Q: The target is zebrafish leucine-rich repeat-containing protein 39 (lrrc39): MTGVTVCCGTVNSIKALWETRIKKTKDDLKKEKEQKDRRAVGRLTGAWEDRIILAKLKEKIVTEEGRVILRIEKEEWKTLPPALVQLSQIQEWQLHRIGLQRIPRFISSFQSLIVLDLSRNSVTEIPKEIGKLTRLRELLLSYNRVSYVPEELGCCENLEKLELAMNRDLDELPTQLSNLKKLSHLDLSMNQFTTIPDCVVNLPSLEWLDMGSNILETLPDNIHRMEKLHTLWLPRNELEYLPDNISRMKSLDTLVLSKNKLRDIPPLMEGMSNLRFVNFRDNPLTYDVTLPDLNEDVEEEENDREMFGREFMNFYIQEARKRGSQNFTSVLNVMLEGVSETA

The starting nanobody is: EVQVVESGGGLVQPGGSLRLSCAASGFTFSSGSYAMAWYRQAPGNQHERVAIIVYMGNTNYRDSVKGRFTISRDNAKNTGYLQMNSLKSEDTAVYYCATKYWEETGLRPELDYWGQGTQVTVSS

Co-folded model of the target and the binder:
């Protein structure tokens, strides 16, 4: 069974969306007609306010490299006015530190939108209407208050980048997220994830994953299904061991595991030929290991070899193997037995 | 000053039940973002996380206790609980409650506040 899943709304949902647009257009035309009539009698109110707000929004539009961008930064806009719909040709929203509290449901009118960057706001909810943005390539919501991701996000079939770092109450994702066939970059750092969700493991194109500063205790045994993953950031979690199948992650180039609770390094990781940068610093590894001196051409005061180097990992594995065989008959093992009996 | 205090441990026969309590003070469960977890440590072993409940109420359990243990909390009483059913001799350990909260400044998620522990002994 292939991964073809209906993520977007039904035909009835699409009809309802069109009917909403038609009604909105009619309401806007009615407002303009009423303004013309009031000008004749000299009493104009709401339509002038809409035009003033629209003029202010038009001043926030810039064109860069052929893209139409709405850029607002460090200016308070707790909500976005409905008049913004008249600028539906906008391809990027770059709205930082504006105190935005909601992504408006009229976001569905912005069918040309490629980048939605709402980083560092106060957004609490991603509306289901997000699923209508089939051209969306980047959704950036880091440093917000999102606690729930709607299943309709799985309908954003062109999404390549999703950032939800520092949404401190976020702890799960909808299963439909695995429908994002082009998603290559996912940042879920600084949240409350206790596991890597199955939908993340099942993302077919994911190349870069950050789940640092969560509360992960283990990694899934099937983590090797992430065949395209080359960068995995997992610092500042509670990982006690790594599954043996991590050694089967053949594309993995960068693995950061600093500040976890690891007691051991799986020996099969020695065979991970693509792994160039691996960081085990600040883990309670059983053996205290120091790399042999290197030739003088290396900058010695920087501990890069120990922090970022495959050399440290391999040396540790060799030392653990040597010291473990010396203790074999006793079956001691503070470190070897610190791993669950189920392993 | 944030403190947590465990209670409810004791001696129980295999197949029995106990409910552990974690009373928190110095903060409330309904203020700030935080998780509450139960850890256990048998002699000679390191701490292992048994169960965790996160701010939004989702839970996670160690496989060896899944289906037998239930973590919960009562925000009105500022107390967390671990209901332990169908106890086995391998559940014998000191059980610790730990809590973490996230300040607005973006502190790292870490279980910062530990209790002194309560002994659970399962023996015939």
């Amino acid at each position: 069974m292939t991964g073809v899943t209906v993520c977007c709304g039904t035909v009835n949902s699409i009809k309802a969306l069109w009917e909403t647009r038609i009604k909105k257009t009619k309401d806007d035309l009615k407002k303009e007609k009423e303004q013309k009539d009031r000008r004749a009698v000299g009493r104009l109110t709401g339509a002038w306010e809409d035009r003033i707000i629209l003029a202010k929004l038009k001043e926030k539009i810039v064109t860069e490299e052929g893209r139409v961008i709405l850029r607002i930064e460090k200016e308070e806009w707790k909500t976005l006015p409905p008049a913004l719909v008249q600028l539906s040709q906008i391809q990027e929203w770059q709205l930082h530190r504006i105190g935005l509290q909601r992504i408006p449901r009229f976001i569905s009118s912005f069918q040309s939108l490629i980048v939605l960057d709402l980083s560092r706001n106060s957004v609490t909810e991603i509306p289901k209407e997000i699923g209508k943005l089939t051209r969306l390539r980047e959704l950036l919501l880091s440093y917000n208050r999102v606690s729930y991701v709607p299943e309709e996000l799985g309908c954003c079939e062109n999404l390549e980048k999703l950032e939800l770092a520092m949404n401190r109450d976020l702890d799960e994702l909808p299963t439909q997220l695995s429908n994002l066939k082009k998603l290559s970059h996912l940042d879920l750092s600084m949240n409350q994830f206790t596991t890597i969700p199955d939908c993340v493991v099942n993302l077919p194109s994911l190349e870069w994953l950050d789940m640092g500063s969560n509360i992960l205790e283990t990694l899934p045994d099937n983590i090797h299904r992430m065949e395209k993953l080359h960068t995995l950031w997992l610092p500042r979690n509670e990982l006690e061991y790594l599954p043996d199948n991590i050694s089967r992650m053949k594309s993995l180039d960068t693995l950061v595991l600093s500040k976890n609770k690891l007691r051991d390094i799986p020996p099969l990781m020695e065979g991970m030929s693509n792994l160039r940068f691996v960081n085990f610093r600040d883990n309670p590894l059983t053996y205290d290991v120091t790399l042999p001196d290197l030739n003088e051409d290396v900058e010695e005061e920087e501990n890069d070899r120990e922090m970022f180097g495959r050399e440290f990992m391999n040396f540790y594995i060799q030392e653990a193997r040597k010291r473990g065989s010396q203790n074999f008959t006793s079956v001691l093992n503070v470190m070897l037995e610190g791993v669950s009996e189920t392993a | 000053e944030v403190q947590v205090v465990e209670s409810g441990g004791g001696l129980v026969q295999p197949g029995g039940s106990l409910r552990l309590s974690c009373a928190a003070s110095g903060f409330t469960f309904s203020s700030g973002s935080y998780a509450m977890a139960w850890y256990r440590q048998a002699p000679g072993n390191q701490h292992e996380r048994v169960a965790i409940i996160v701010y939004m109420g989702n839970t996670n359990y160690r496989d060896s206790v899944k289906g037998r243990f239930t973590i919960s909390r009562d925000n009105a009483k500022n107390t967390g609980y671990l209901q332990m059913n169908s106890l086995k001799s391998e559940d014998t350990a000191v059980y610790y409650c730990a809590t973490k909260y996230w300040e607005e400044t973006g502190l790292r998620p870490e279980l910062d506040y530990w209790g002194q522990g309560t002994q659970v002994t399962v023996s015939s």

How does it sit on the target?

A: Every structure and binding outcome here is computed, and none is measured. Numbering is sequential along each chain and follows no antibody scheme.

The binder lies against the target's loops. Its CDR1 residue Ser33 meets target Arg168 and Asp169, while CDR2 covers a patch including target Asp169, Asp171, Gln192 and Thr194. Trp102 in CDR3 rests on target Gln192. From the framework, Arg49 and Arg62 form salt bridges with the target's acidic cluster of Glu217, Glu238 and Glu240. This design is the first baseline, and any design that beats the baseline replaces it.

Q: If p.Gly106Leu goes into the binder, is the complex more or less stable?

A: About equally stable, by prediction, so the baseline stays. Either residue at this CDR3 position only grazes target Met166, so leucine seems to add little. Nearby, binder Trp102 trades target Gln192 for Met166 and Arg168.

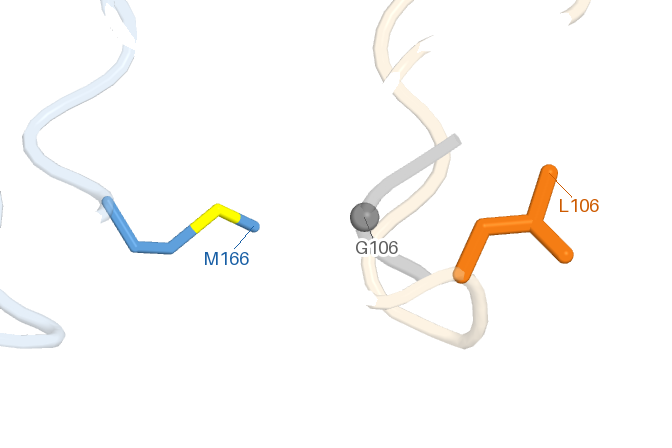
The p.Gly106Leu change, with the old residue in gray, the new side chain in orange and target Met166 in blue. In every panel, a dashed line is a polar contact in that particular model; some don't hold up in repeat predictions, and the text doesn't count them.

Q: Would the p.Leu107Trp design bind less well than the baseline?

A: No, it is predicted to bind far better, and it becomes the baseline. Leu107 in CDR3 has no lasting contact with the target, whereas tryptophan lies against target Asn214, Ile215 and Glu238. Binder Tyr39 also gains packing against that glutamate. The broad indole ring probably covers a surface that leucine cannot reach.

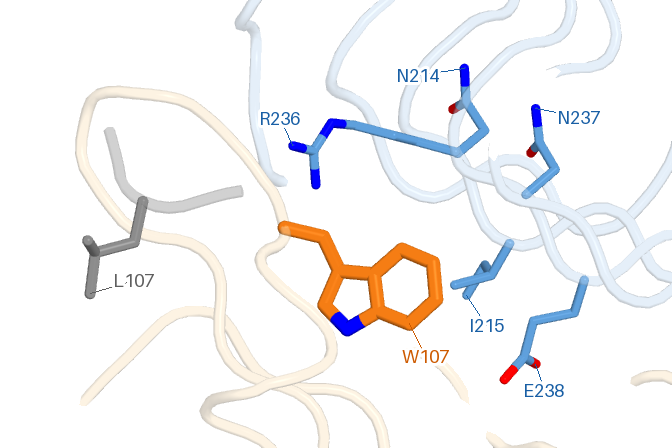
The p.Leu107Trp change near target Asn214, Ile215 and Glu238, with the old binder overlaid on the new pose.

Q: Is p.Val54Leu a gain-of-affinity change?

A: No, it reduces predicted affinity, and valine stays. In CDR2, Val54 nestles against target Asp171 and Gln192. Leucine keeps the first but exchanges the second for Thr194, and binder Ile52 loses target Ile215. The longer side chain may unsettle the packing around it.

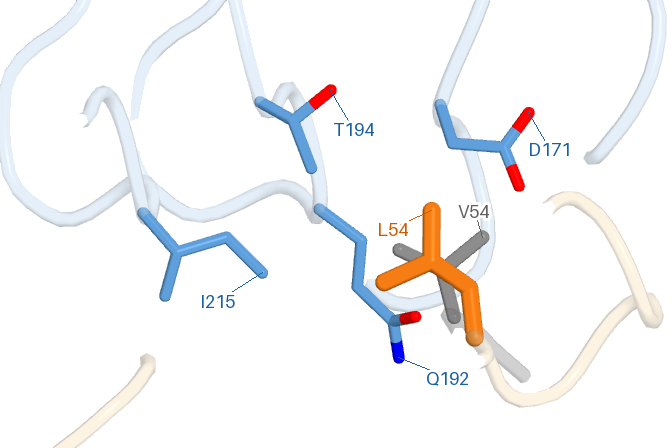
The p.Val54Leu change among target Asp171, Gln192, Thr194 and Ile215.

Q: With Trp107 in the binder, how would p.Gly106Leu affect the interaction?

A: It is expected to weaken it greatly, so glycine stays. Gly106 brushes target Met166 and Met190, while leucine finds no steady partner. Binder Trp102 loses its backbone hydrogen bond to target Arg168, and binder Tyr39 its packing against target Glu238. Since the same change is tolerated beside Leu107, the loop may need glycine's flexibility to seat the tryptophan.

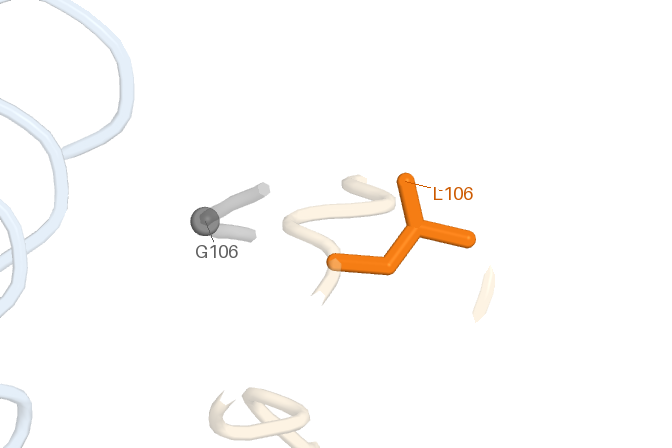
The p.Gly106Leu change, with the old binder overlaid on the new pose.

Q: Can you tell me whether p.Val54Ser damages the interface?

A: No, predicted binding holds about level, and the baseline stands. Serine's hydroxyl adds a hydrogen bond to target Asp171, but the smaller side chain gives up valine's packing against target Gln192. Gain and loss plausibly cancel.

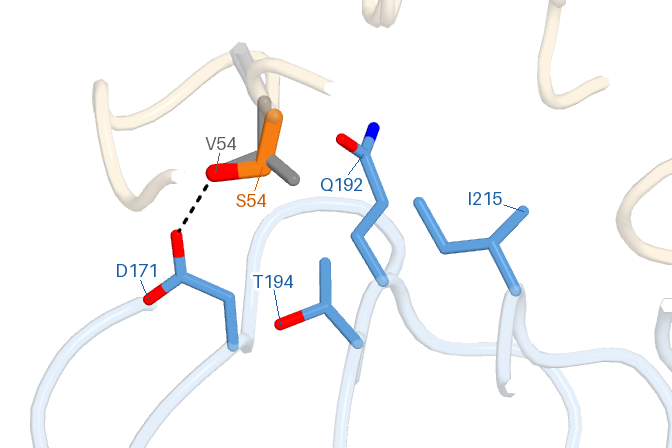
The p.Val54Ser change among target Asp171, Gln192, Thr194 and Ile215.

Q: If p.Val54Thr goes in, is the complex more or less stable?

A: More stable in the prediction, making this the new baseline. Threonine hydrogen-bonds to target Asp171 and keeps valine's packing against both Asp171 and Gln192. It seems to suit this polar patch by combining serine's hydroxyl with valine's branched shape. Binder Met56 now touches target Asp171 too, and framework Gln46 gains a hydrogen bond to target Arg263.

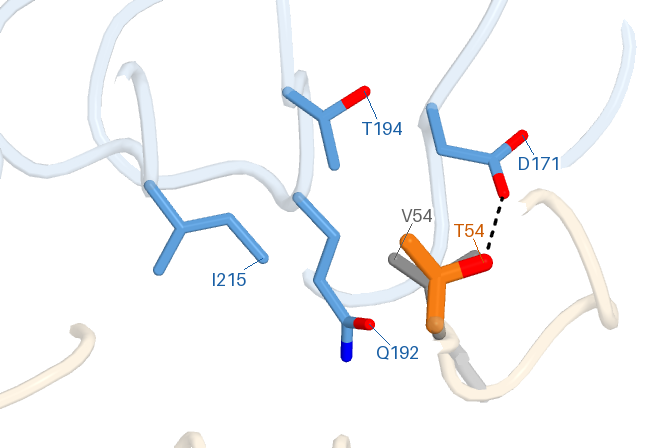
The p.Val54Thr change among target Asp171, Gln192, Thr194 and Ile215.

Q: Would a design with p.Glu104Trp and p.Pro109Gln bind less well than the baseline?

A: Yes, far less well by prediction, and neither CDR3 change is kept. Glu104 only skims the target, while tryptophan packs against target Lys24, Arg145 and Arg168. Binder position 109 hardly reaches target Arg236 either way. Meanwhile, binder Ser33, Tyr39 and Gln46 lose contacts with target Arg168, Glu238 and Arg263, respectively. The new contacts may come at the expense of established ones, though neither change can be blamed alone.

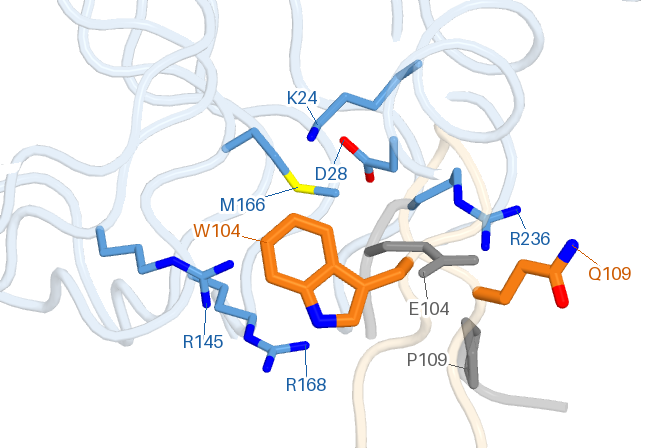
The p.Glu104Trp and p.Pro109Gln changes, with target residues including Lys24, Arg145, Arg168 and Arg236.

Q: Is p.Met56Lys with p.Gly106Phe a gain-of-affinity pair?

A: No, computed affinity falls sharply, and the baseline stays. In CDR2, lysine retains methionine's packing and adds a salt bridge to target Asp171 and a hydrogen bond to the backbone of target Ser147. Phenylalanine loses glycine's light touch on target Met166 and Met190, and binder Gln46 parts from target Arg263. Given the leucine result beside binder Trp107, bulk at 106 is the likelier cause, but this pair does not isolate it.

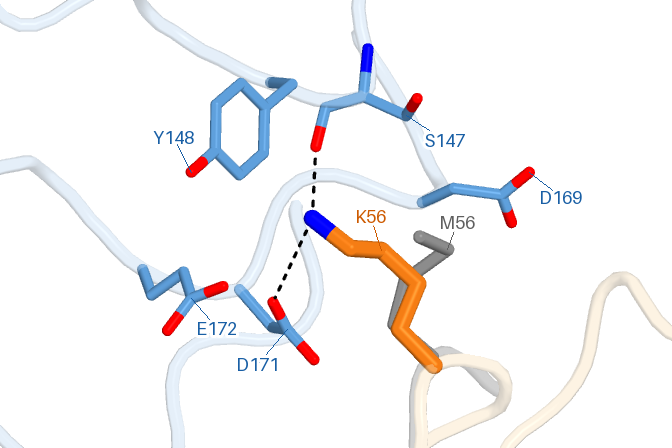
The p.Met56Lys change beside target Ser147, Asp169, Asp171 and Glu172.

Q: How would p.Thr54Asp affect the interaction?

A: It is predicted to weaken it severely, so threonine stays. This design cannot be placed reliably on the target, which leaves no new contacts to interpret. Binder Thr54 hydrogen-bonds to target Asp171, so repulsion between neighbouring carboxylates is a reasonable guess.

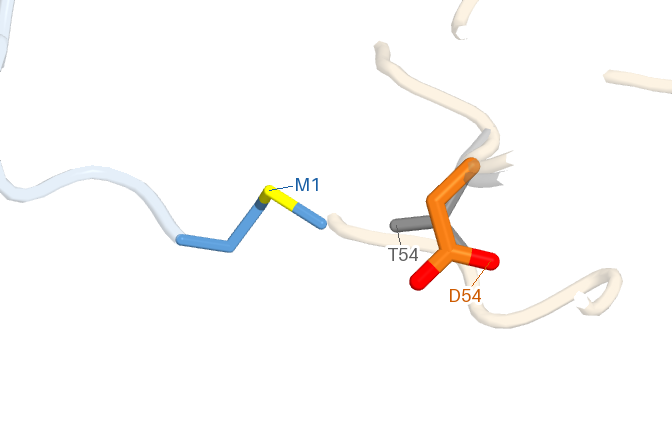
The p.Thr54Asp change with target Met1, the old binder overlaid on the new pose.

Q: Can you tell me whether p.Ser33Asp with p.Met56Arg damages the interface?

A: Yes, modelled binding suffers slightly, and the pair is dropped. In CDR1, aspartate forms salt bridges with target Arg145 and Arg168, but replaces serine's hydrogen bond to target Asp169 with a close approach of like charges. Binder Arg56 hydrogen-bonds to target Ser147 yet loses methionine's packing against target Asp171. These effects may nearly offset each other, and each change's share is unclear.

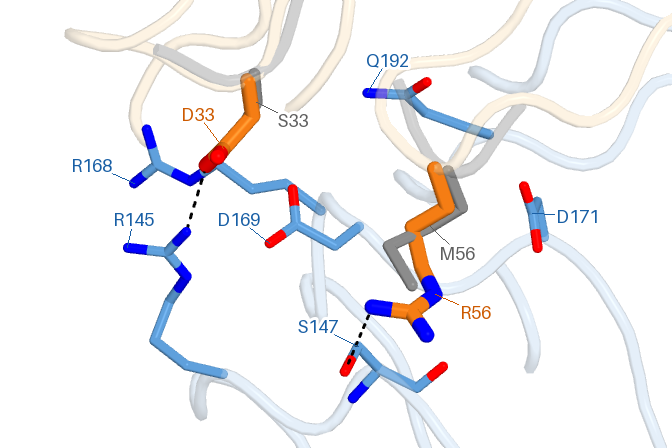
The p.Ser33Asp and p.Met56Arg changes near target Arg145, Ser147, Arg168, Asp169 and Asp171.

Q: If p.Met56Lys and p.Glu103Ser go in together, is the complex more or less stable?

A: Slightly more stable as modelled, and both enter the baseline. Lysine packs where methionine does, hydrogen-bonds to the backbone of target Ser147, and forms salt bridges with target Asp171 and Glu172. In CDR3, serine, like glutamate, only brushes target Met166 and Arg168. A positive charge in an acidic patch is a plausible explanation, but the credit belongs to the pair.

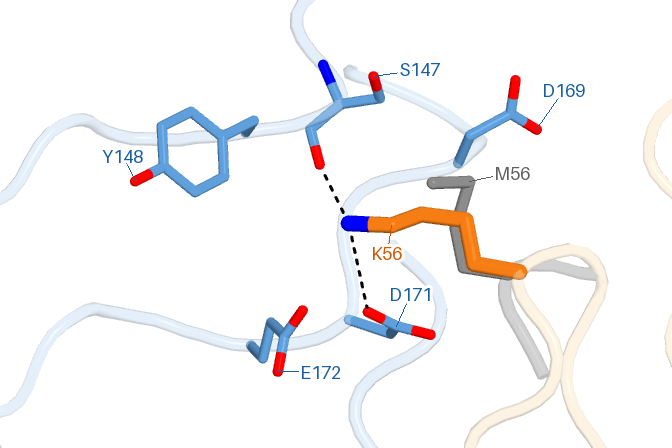
The p.Met56Lys change beside target Ser147, Asp169, Asp171 and Glu172.

Q: Would the p.Ser33Gln design bind less well than the baseline?

A: Yes, its predicted binding is weaker, so serine stays. Glutamine lies against target Arg168 and Asp169, and its backbone bonds to target Gln192, but serine's hydrogen bond to Asp169 is gone. Aspartate loses that bond too, suggesting that a short hydroxyl side chain fits this spot.

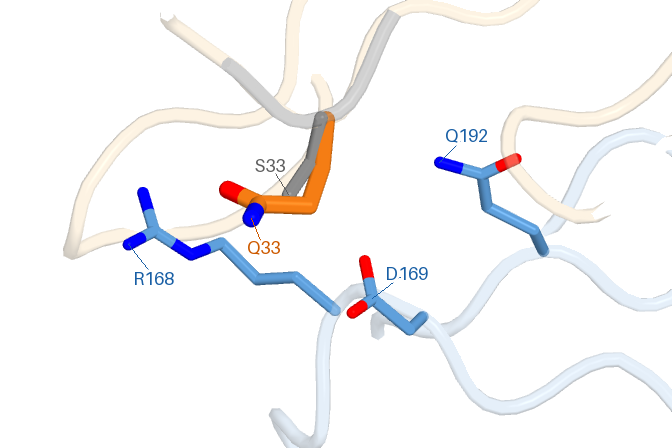
The p.Ser33Gln change near target Arg168, Asp169 and Gln192.

Q: Does p.Ile52Leu with p.Trp107Thr bring a gain of affinity?

A: No, expected affinity drops steeply, and neither is kept. In CDR2, leucine holds on to target Ile215 but loses Thr194. Threonine makes none of tryptophan's contacts with target Asn214, Ile215 and Glu238. Losing the ring probably matters more, although the two effects cannot be separated.

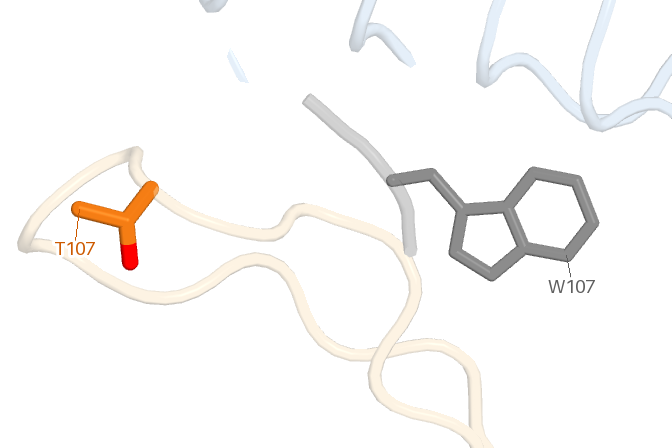
The p.Trp107Thr change, with the old binder overlaid on the new pose.

Q: How would p.Tyr101Asp with p.Trp107Gln affect the interaction?

A: They are predicted to weaken it greatly, and the baseline stands. In CDR3, Tyr101 grazes target Arg168, while aspartate has no steady partner. Glutamine gives up tryptophan's packing for a faint touch on target Met166, and binder Trp102 loses its hydrogen bonds with target Arg168 and Asn191. This again fits a need for the large ring, though the aspartate may contribute.

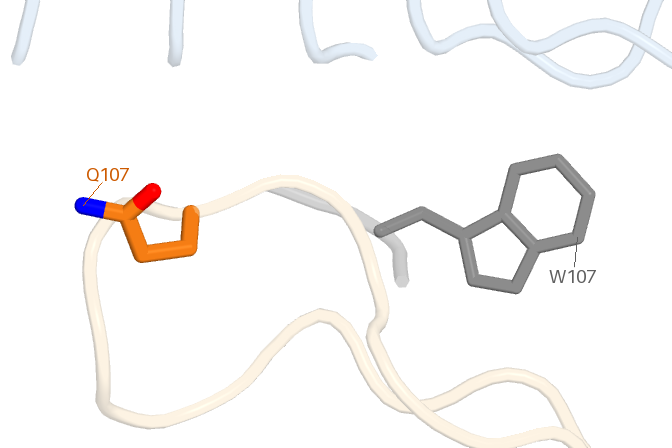
The p.Trp107Gln change, with the old binder overlaid on the new pose.

Q: Which design is best overall?

A: The one carrying p.Val54Thr, p.Met56Lys, p.Glu103Ser and p.Leu107Trp: EVQVVESGGGLVQPGGSLRLSCAASGFTFSSGSYAMAWYRQAPGNQHERVAIITYKGNTNYRDSVKGRFTISRDNAKNTGYLQMNSLKSEDTAVYYCATKYWSETGWRPELDYWGQGTQVTVSS

It is predicted to bind far better than the start, and its interface is modelled with confidence.

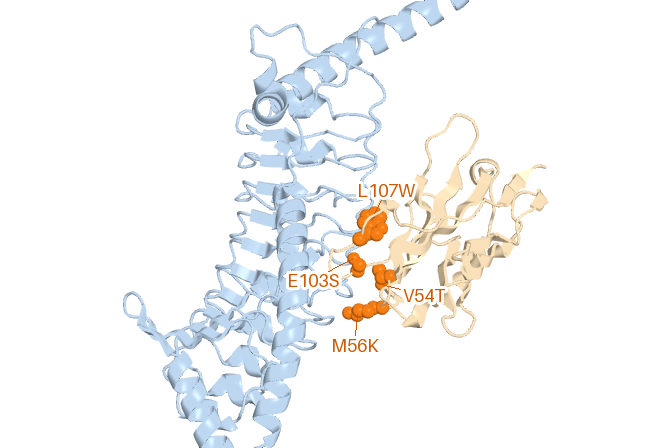
The whole final complex, with the target in pale blue, the binder in pale orange and side chains that differ from the start as orange spheres.

Q: What does this target want from a binder?

A: The predictions favor tryptophan at binder position 107, covering target Asn214, Ile215 and Glu238, with glycine beside it at 106. Facing the target's acidic Asp169, Asp171 and Glu172, they favor a small hydroxyl at 33, a branched hydroxyl at 54 and, more tentatively, lysine at 56.

Binder residues that are never varied also carry the modelled interface. Trp102 lies against target Arg168, Asn191, Gln192 and Ile215, Tyr55 and Asn58 meet the target's aspartates, and Tyr39, Arg49, Arg62 and Lys100 engage its glutamate cluster around Glu238.

In the binder, the predictions argue against leucine or a negative charge at 54, glutamine at 33, and bulk at 106 beside Trp107. On the evidence of paired changes, they also disfavor smaller polar residues at 107, and tryptophan at 104 together with glutamine at 109.